# Fitting an antibody to a Nocardia DUF2277 protein

A tyrosine, with its broad ring and hydroxyl tip, stood on one helix of our target, a DUF2277 domain-containing protein from Nocardia. We followed an antibody Fv as a script mutated it around this site. All structures and binding effects here were computed, and it would take experiments to confirm them.

The target sequence: MRDNITLLRGLEPAATEQEIYAAALQYVRTVGGVSGLSTATKAAVDKAVTAIAAATTQLLADLPSHPTPSAADSPLRTGSD

The starting Fv: VH: EVQLVQSGAEVKKPGASVKVSCKASGYTFTYYFMYWVRQAPGQGLEWIGEINTKAGSTNFNEKFKSRATLTVDTSTSTAYLELSSLRSEDTAVYYCARGFTREYWGQGTLVTVSS VL: DIQMTQSPSSLSASVGDRVTITCKASQNVEYFLAWFQQKPGKAPKGLIYSIDSLQSGVPSRFSGSGSGTDFTLTISSLQPEDFATYYCQQAISPPYTFGQGTKVEIK

H: and L: mark the heavy and light chains, numbered sequentially along each, and residues without a prefix belong to the target.

At the outset, the heavy chain covered Thr16 to Ile20 and a second helical stretch from Thr50 to Ala61. The light chain reached Gln18, our tyrosine Tyr21, and the charged residues Lys42 and Asp46. Each step was built on, and compared with, the best design so far, which we call the current lead.

## Step 1: H:T101I

H:T101I was predicted to be tolerated, with no real change. H:Thr101, in CDR-H3, had no steady contact, whereas isoleucine rested against Tyr21. Two salt bridges appeared elsewhere, but hydrogen bonds to Gln18 and Tyr21 disappeared, so gains and losses may have cancelled. The starting design remained the current lead.

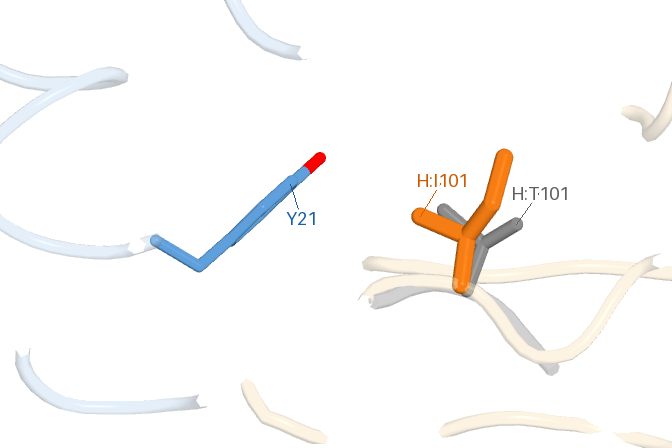
H:T101I beside Tyr21, with the old side chain gray, the new one orange and target residues blue. In every panel, a dashed line is a polar contact in that particular model; the description keeps to bonds found in a majority of the models.

## Step 2: H:F33R/H:A55V/L:F32H

With H:F33R/H:A55V/L:F32H, predicted affinity fell sharply. H:Phe33 had covered Thr16, Glu17, Ile20 and Thr57, H:Ala55 had met Ala61, and L:Phe32 had lain against Gln18, Ala22 and Leu76. The variant could not be placed reliably. Disturbing three packing sites at once may have been too much.

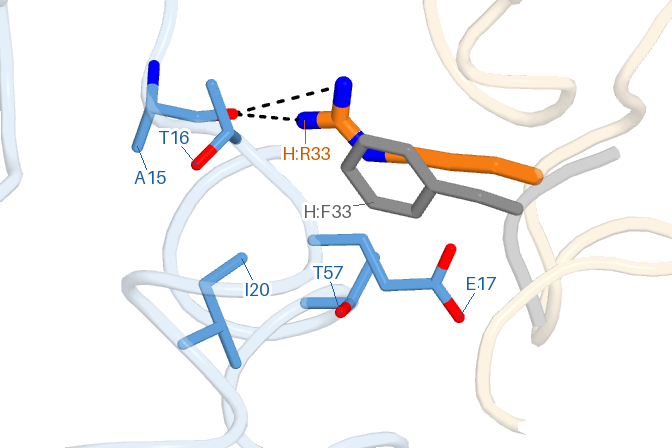
H:F33R with Thr16, Glu17, Ile20 and Thr57.

## Step 3: H:Y35F/H:E50W/H:G99D

H:Y35F/H:E50W/H:G99D was predicted to be severely damaging, leaving no credible binding mode. Phenylalanine lacked the hydroxyl with which H:Tyr35 had bonded to Glu17 and Gln18. The other mutations put bulk and a negative charge at positions that had only grazed Glu17. Any of these could have contributed.

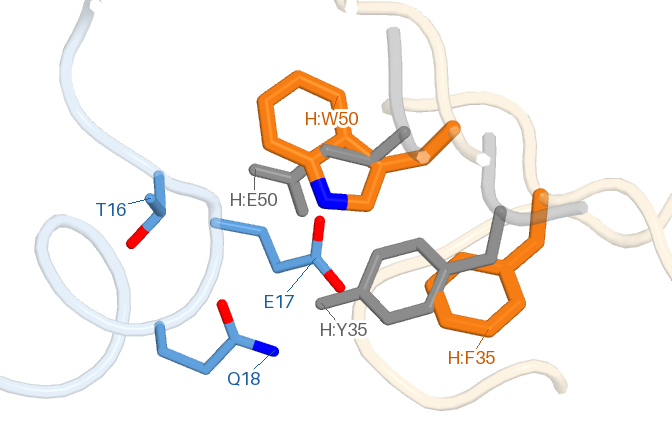
H:E50W and H:Y35F near Thr16, Glu17 and Gln18.

## Step 4: H:F29N/H:F100W

After H:F29N/H:F100W, the modelled interface improved. In CDR-H3, H:Phe100 had leaned on Ala53, with backbone hydrogen bonds to Glu17 and Gln18. Tryptophan kept the Gln18 bond and spread across Glu17 and Tyr21, a plausible use for its larger ring. H:Asn29 only brushed Ala54, though neighboring CDR-H1 contacts rearranged, so we could not divide the credit. Both mutations entered the current lead.

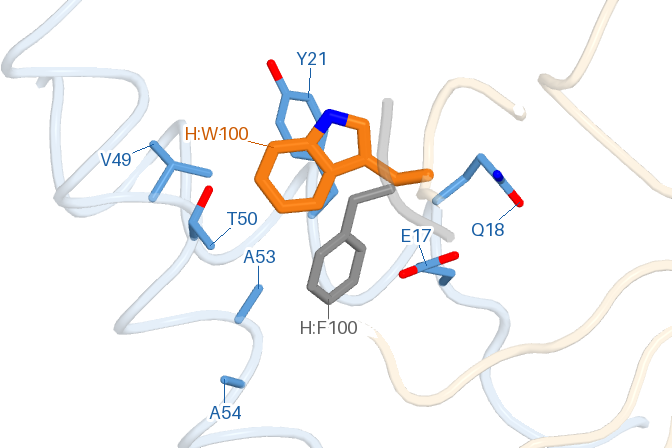
H:F100W among Glu17, Gln18, Tyr21 and Ala53.

## Step 5: H:N52W

H:N52W was predicted to destabilize the complex. In CDR-H2, asparagine had hardly reached Thr57, while tryptophan lay against Thr57, Leu60 and Ala61. However, H:Thr30 and H:Tyr32 lost their packing along that helical stretch. The big ring seemed to gain its place at the expense of CDR-H1.

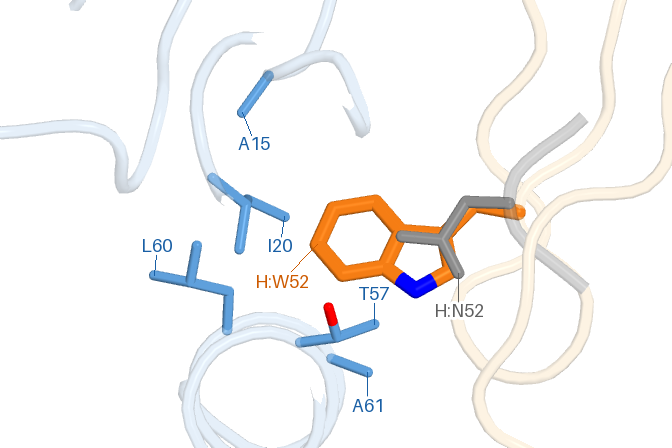
H:N52W with Thr57, Leu60 and Ala61.

## Step 6: H:S57I/L:F32N/L:Y96D

The combination H:S57I/L:F32N/L:Y96D lowered predicted affinity drastically and gave no dependable pose. H:Ser57 had merely skimmed Ala14, but both light-chain rings had pressed on Gln18, and L:Tyr96 had also hydrogen-bonded to it. Removing that aromatic enclosure was a likely cause, although no mutation was tested alone.

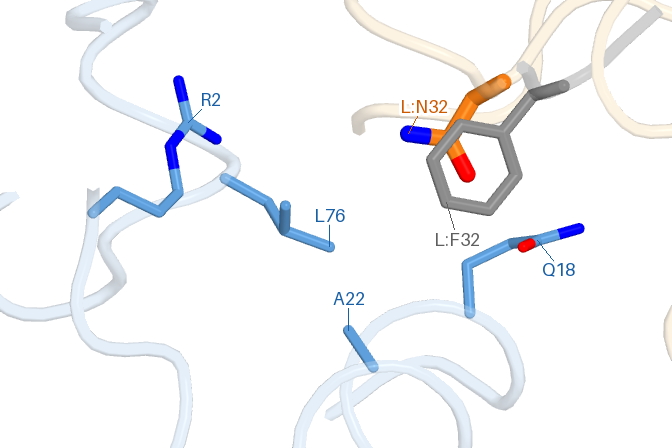
L:F32N with Gln18, Ala22 and Leu76.

## Step 7: H:Y35N

H:Y35N made the modelled interface deteriorate. Tyrosine had hydrogen-bonded to both Glu17 and Gln18, whereas asparagine scarcely reached Glu17. An amide can form such bonds, but this one was probably too short. A new bond from H:Tyr32 to Gln58 did not make up the difference.

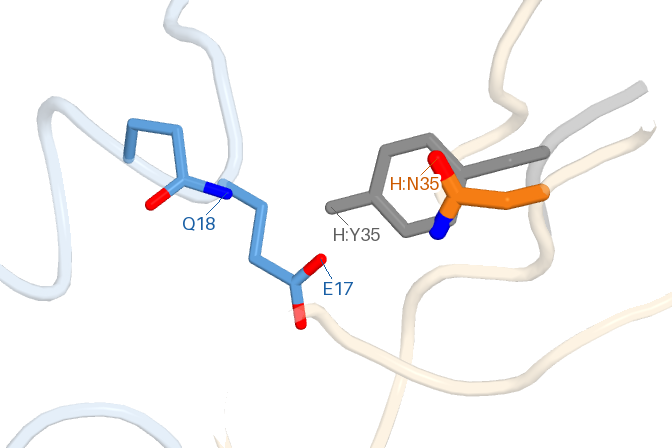
H:Y35N near Glu17 and Gln18.

## Step 8: H:G99D/L:Y49F

For H:G99D/L:Y49F, the prediction was heavy damage, with no trustworthy placement. The framework residue L:Tyr49 gave up the hydroxyl that had bonded to Lys42, and H:Asp99 brought a carboxylate close to Glu17. H:G99D had now featured in two large losses, suggesting charge repulsion or crowding, but never on its own.

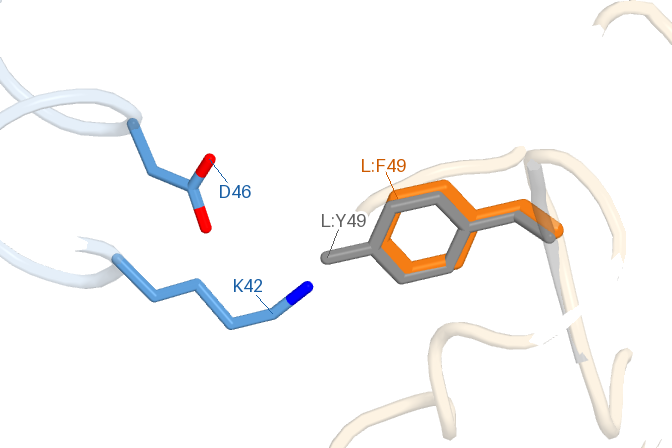
L:Y49F with Lys42 and Asp46, in superposed models.

## Step 9: H:A55T/L:S53A

Predicted affinity fell with H:A55T/L:S53A. H:Thr55 met Ala61 just as alanine had, and L:Ala53 traded a faint touch on Lys42 for one on Leu37. These local changes explained little. Elsewhere, L:Tyr96 lost its hydrogen bond to Gln18 and H:Lys54 stopped packing against Gln58, which may have mattered more.

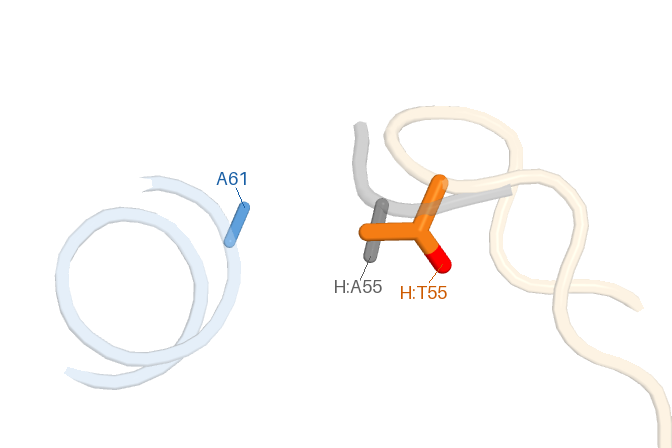
H:A55T beside Ala61.

## Step 10: H:F33Y/H:K54N

H:F33Y/H:K54N was predicted to be damaging. H:Tyr33 kept the packing on Thr16, Glu17 and Ile20, and added Thr57 and a hydrogen bond to the Ala15 backbone. But the shorter H:Asn54 lost lysine's hold on Gln58, and H:Thr30 and H:Tyr32 lost packing too. Those losses perhaps outweighed the gains.

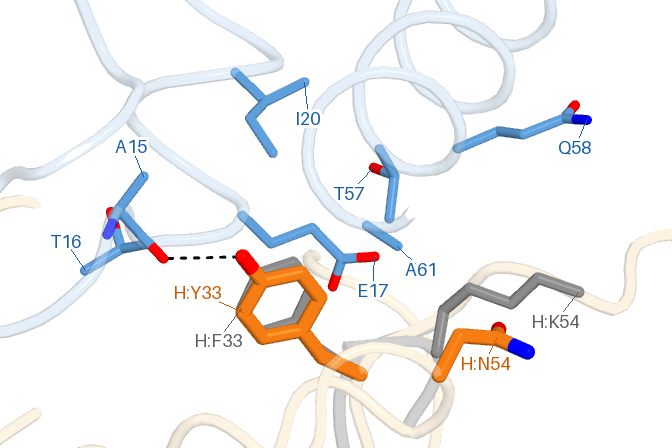
H:F33Y and H:K54N with Ala15, Thr16, Glu17, Ile20 and Gln58.

## Step 11: H:Y35D

H:Y35D was predicted to destabilize the complex greatly, and no convincing pose emerged. Like asparagine, aspartate was probably too short to replace tyrosine's bonds to Glu17 and Gln18. It also put a negative charge near Glu17, which could explain why it fared worse than the amide.

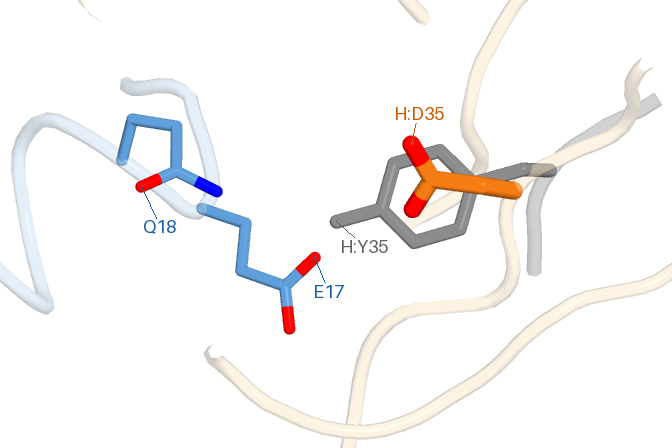
H:Y35D near Glu17 and Gln18.

## Step 12: L:I92W

With L:I92W, the modelled interface deteriorated markedly. Isoleucine, in CDR-L3, had only grazed Arg2. Tryptophan settled against Arg2 and Leu76, and L:Phe32 gained contact with Ala22. The contacts did not account for this result, a reminder that touching more of a target need not help.

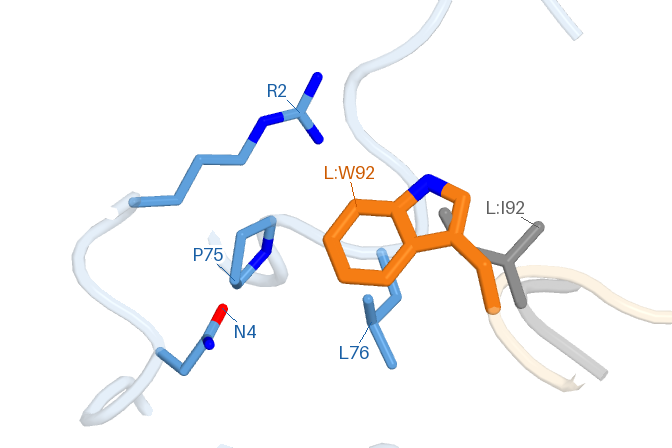
L:I92W with Arg2 and Leu76.

## Step 13: L:Y31W

L:Y31W reduced predicted affinity. The CDR-L1 tyrosine had rested on Leu25, but tryptophan found no steady partner. Both H:Tyr35 and L:Tyr96 also lost their hydrogen bonds to Gln18, so the larger ring may have unsettled the fit beyond its own position.

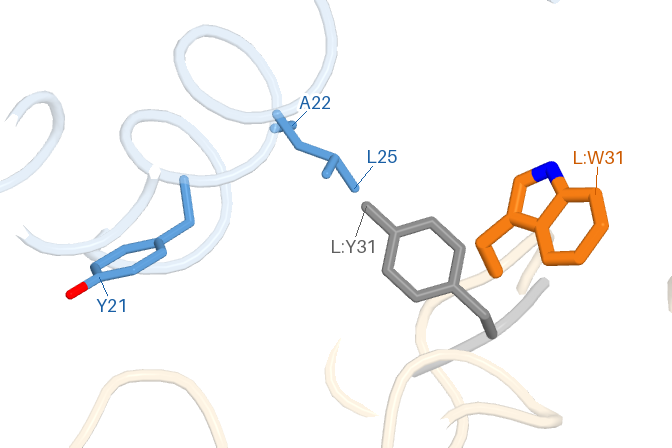
L:Y31W near Tyr21, Ala22 and Leu25.

## Step 14: H:F33I

H:F33I brought a steep fall in predicted affinity. Phenylalanine had lain across Thr16, Glu17 and Ile20, and with isoleucine the complex could not be modelled with confidence. Hydrophobicity alone was apparently insufficient, and a side chain branching so near the backbone may have fitted poorly.

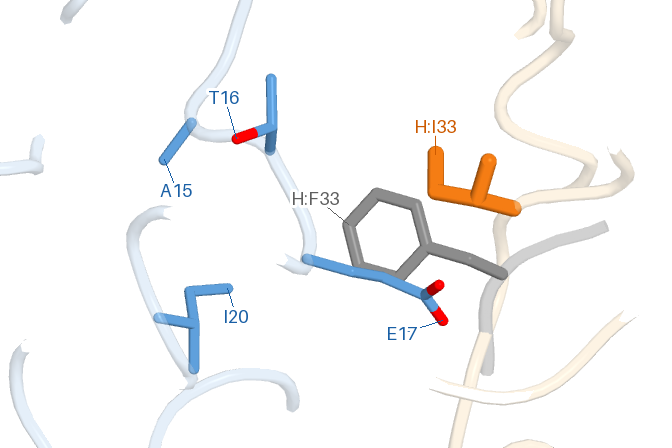
H:F33I with Thr16, Glu17 and Ile20.

## Step 15: H:F33Q

H:F33Q was predicted to be advantageous. Glutamine gave up the ring's packing on Glu17 and Ile20, kept Thr16, and hydrogen-bonded to the Glu17 backbone and to Gln18. Its flexible amide seemed well suited to this polar start of the helix. The pose shifted: H:Tyr31 gained Ala15 and Leu60, while H:Tyr35 lost its bond to Glu17. This became the current lead.

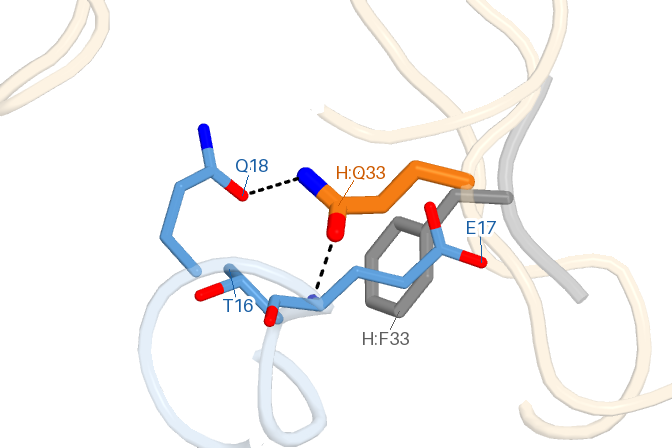
H:F33Q with Thr16, Glu17 and Gln18, in superposed models.

## Step 16: H:Y31W/H:W100R/L:E30Y

H:Y31W/H:W100R/L:E30Y was predicted to be strongly destabilizing, with no reliable pose. H:Tyr31 had bonded to the Ala15 backbone and packed against Ala15, Thr57, Leu60 and Ala61. H:Trp100 had covered Tyr21, and L:Glu30 had formed a salt bridge with Arg2. With all three altered, we could not single out a cause.

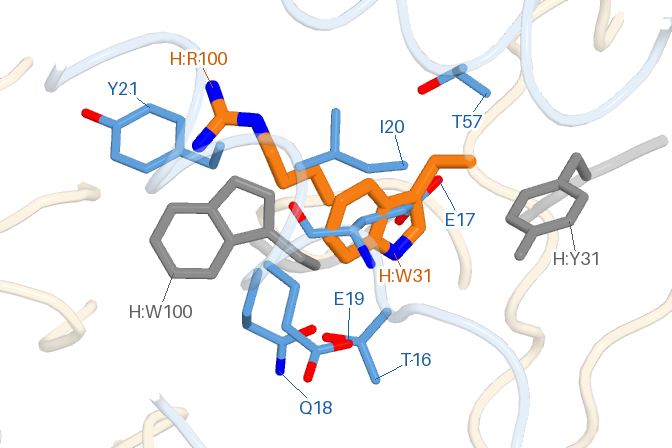
H:Y31W and H:W100R with Glu17, Ile20, Tyr21 and Thr57, in superposed models.

## Step 17: H:Q33H/L:D52S

Under H:Q33H/L:D52S, the modelled interface deteriorated badly, and the placement became uncertain. A rigid histidine might not have reproduced glutamine's bonds to Glu17 and Gln18, and neutral serine could not keep the salt bridge from L:Asp52 to Lys42. Either loss could have been responsible.

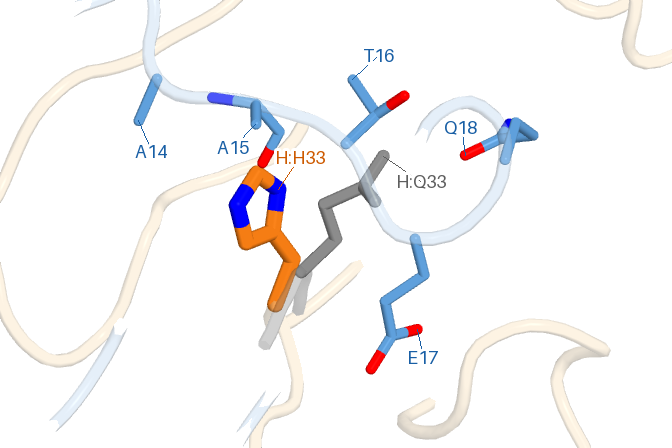
H:Q33H with Thr16, Glu17 and Gln18, in superposed models.

## Step 18: H:N52H/H:E103F/L:A91L

With H:N52H/H:E103F/L:A91L, predicted affinity rose. H:His52 kept asparagine's packing on Ala14 and added a hydrogen bond to the Ala15 backbone, as H:Tyr31 lost its own. L:Leu91 retained alanine's backbone bond to Gln18 and added side-chain packing there. Neither residue at H:103 had a steady contact. The closer fit at Ala15 and Gln18 plausibly helped, though no mutation was isolated, and all three joined the current lead.

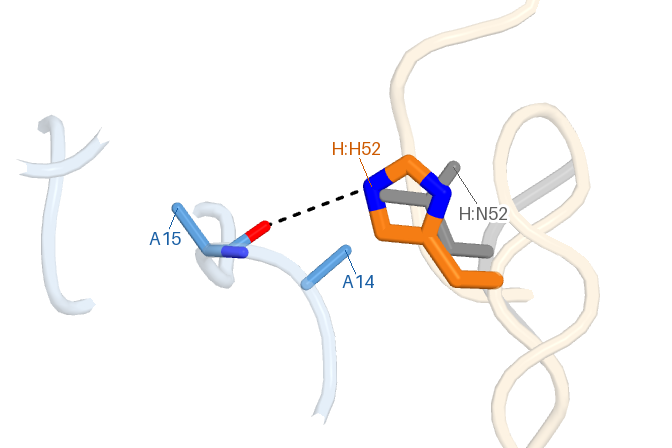
H:N52H beside Ala14 and Ala15.

## What the predictions favored

The best design overall carried H:F29N/H:F33Q/H:N52H/H:F100W/H:E103F/L:A91L. Its modelled interface was confident and far better than the starting one.

The final Fv: VH: EVQLVQSGAEVKKPGASVKVSCKASGYTNTYYQMYWVRQAPGQGLEWIGEIHTKAGSTNFNEKFKSRATLTVDTSTSTAYLELSSLRSEDTAVYYCARGWTRFYWGQGTLVTVSS VL: DIQMTQSPSSLSASVGDRVTITCKASQNVEYFLAWFQQKPGKAPKGLIYSIDSLQSGVPSRFSGSGSGTDFTLTISSLQPEDFATYYCQQLISPPYTFGQGTKVEIK

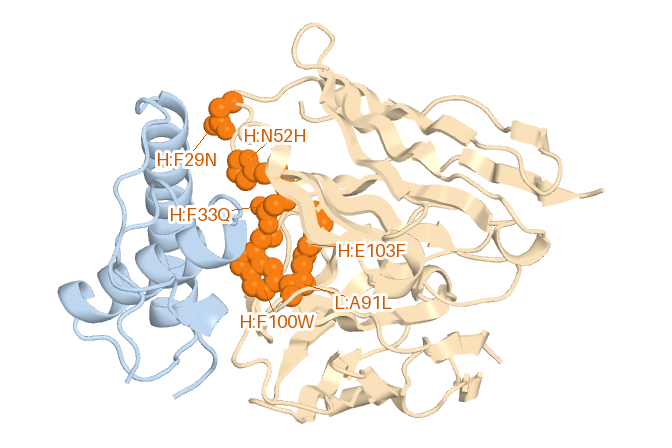
The final complex, with the target pale blue, the binder pale orange and side chains that differ from the start as orange spheres.

So what did this target want? The predictions favored neutral hydrogen-bonding partners around Ala14 to Gln18: glutamine at H:33, histidine at H:52, serine at H:57 and tyrosine at L:96. Gln18 was further enclosed by L:Phe32 and L:Leu91. Tyr21 drew aromatic packing from H:Trp100, L:Tyr31 and L:Tyr49, while H:Tyr31 covered the largely nonpolar patch of Ile20, Thr57, Leu60 and Ala61. Opposite charges completed the modelled interface, pairing H:Arg98 with Glu17, L:Glu30 with Arg2 and L:Asp52 with Lys42.

The predictions argued against isoleucine at H:33 and against short polar replacements for H:Tyr35, although those were tested before the pose shifted. Adding an acid near Glu17 was consistently unfavorable, as was tryptophan at H:52, L:31 or L:92. Above all, they favored side chains with the shape and reach to engage Glu17, Gln18 and Tyr21 without displacing their neighbors.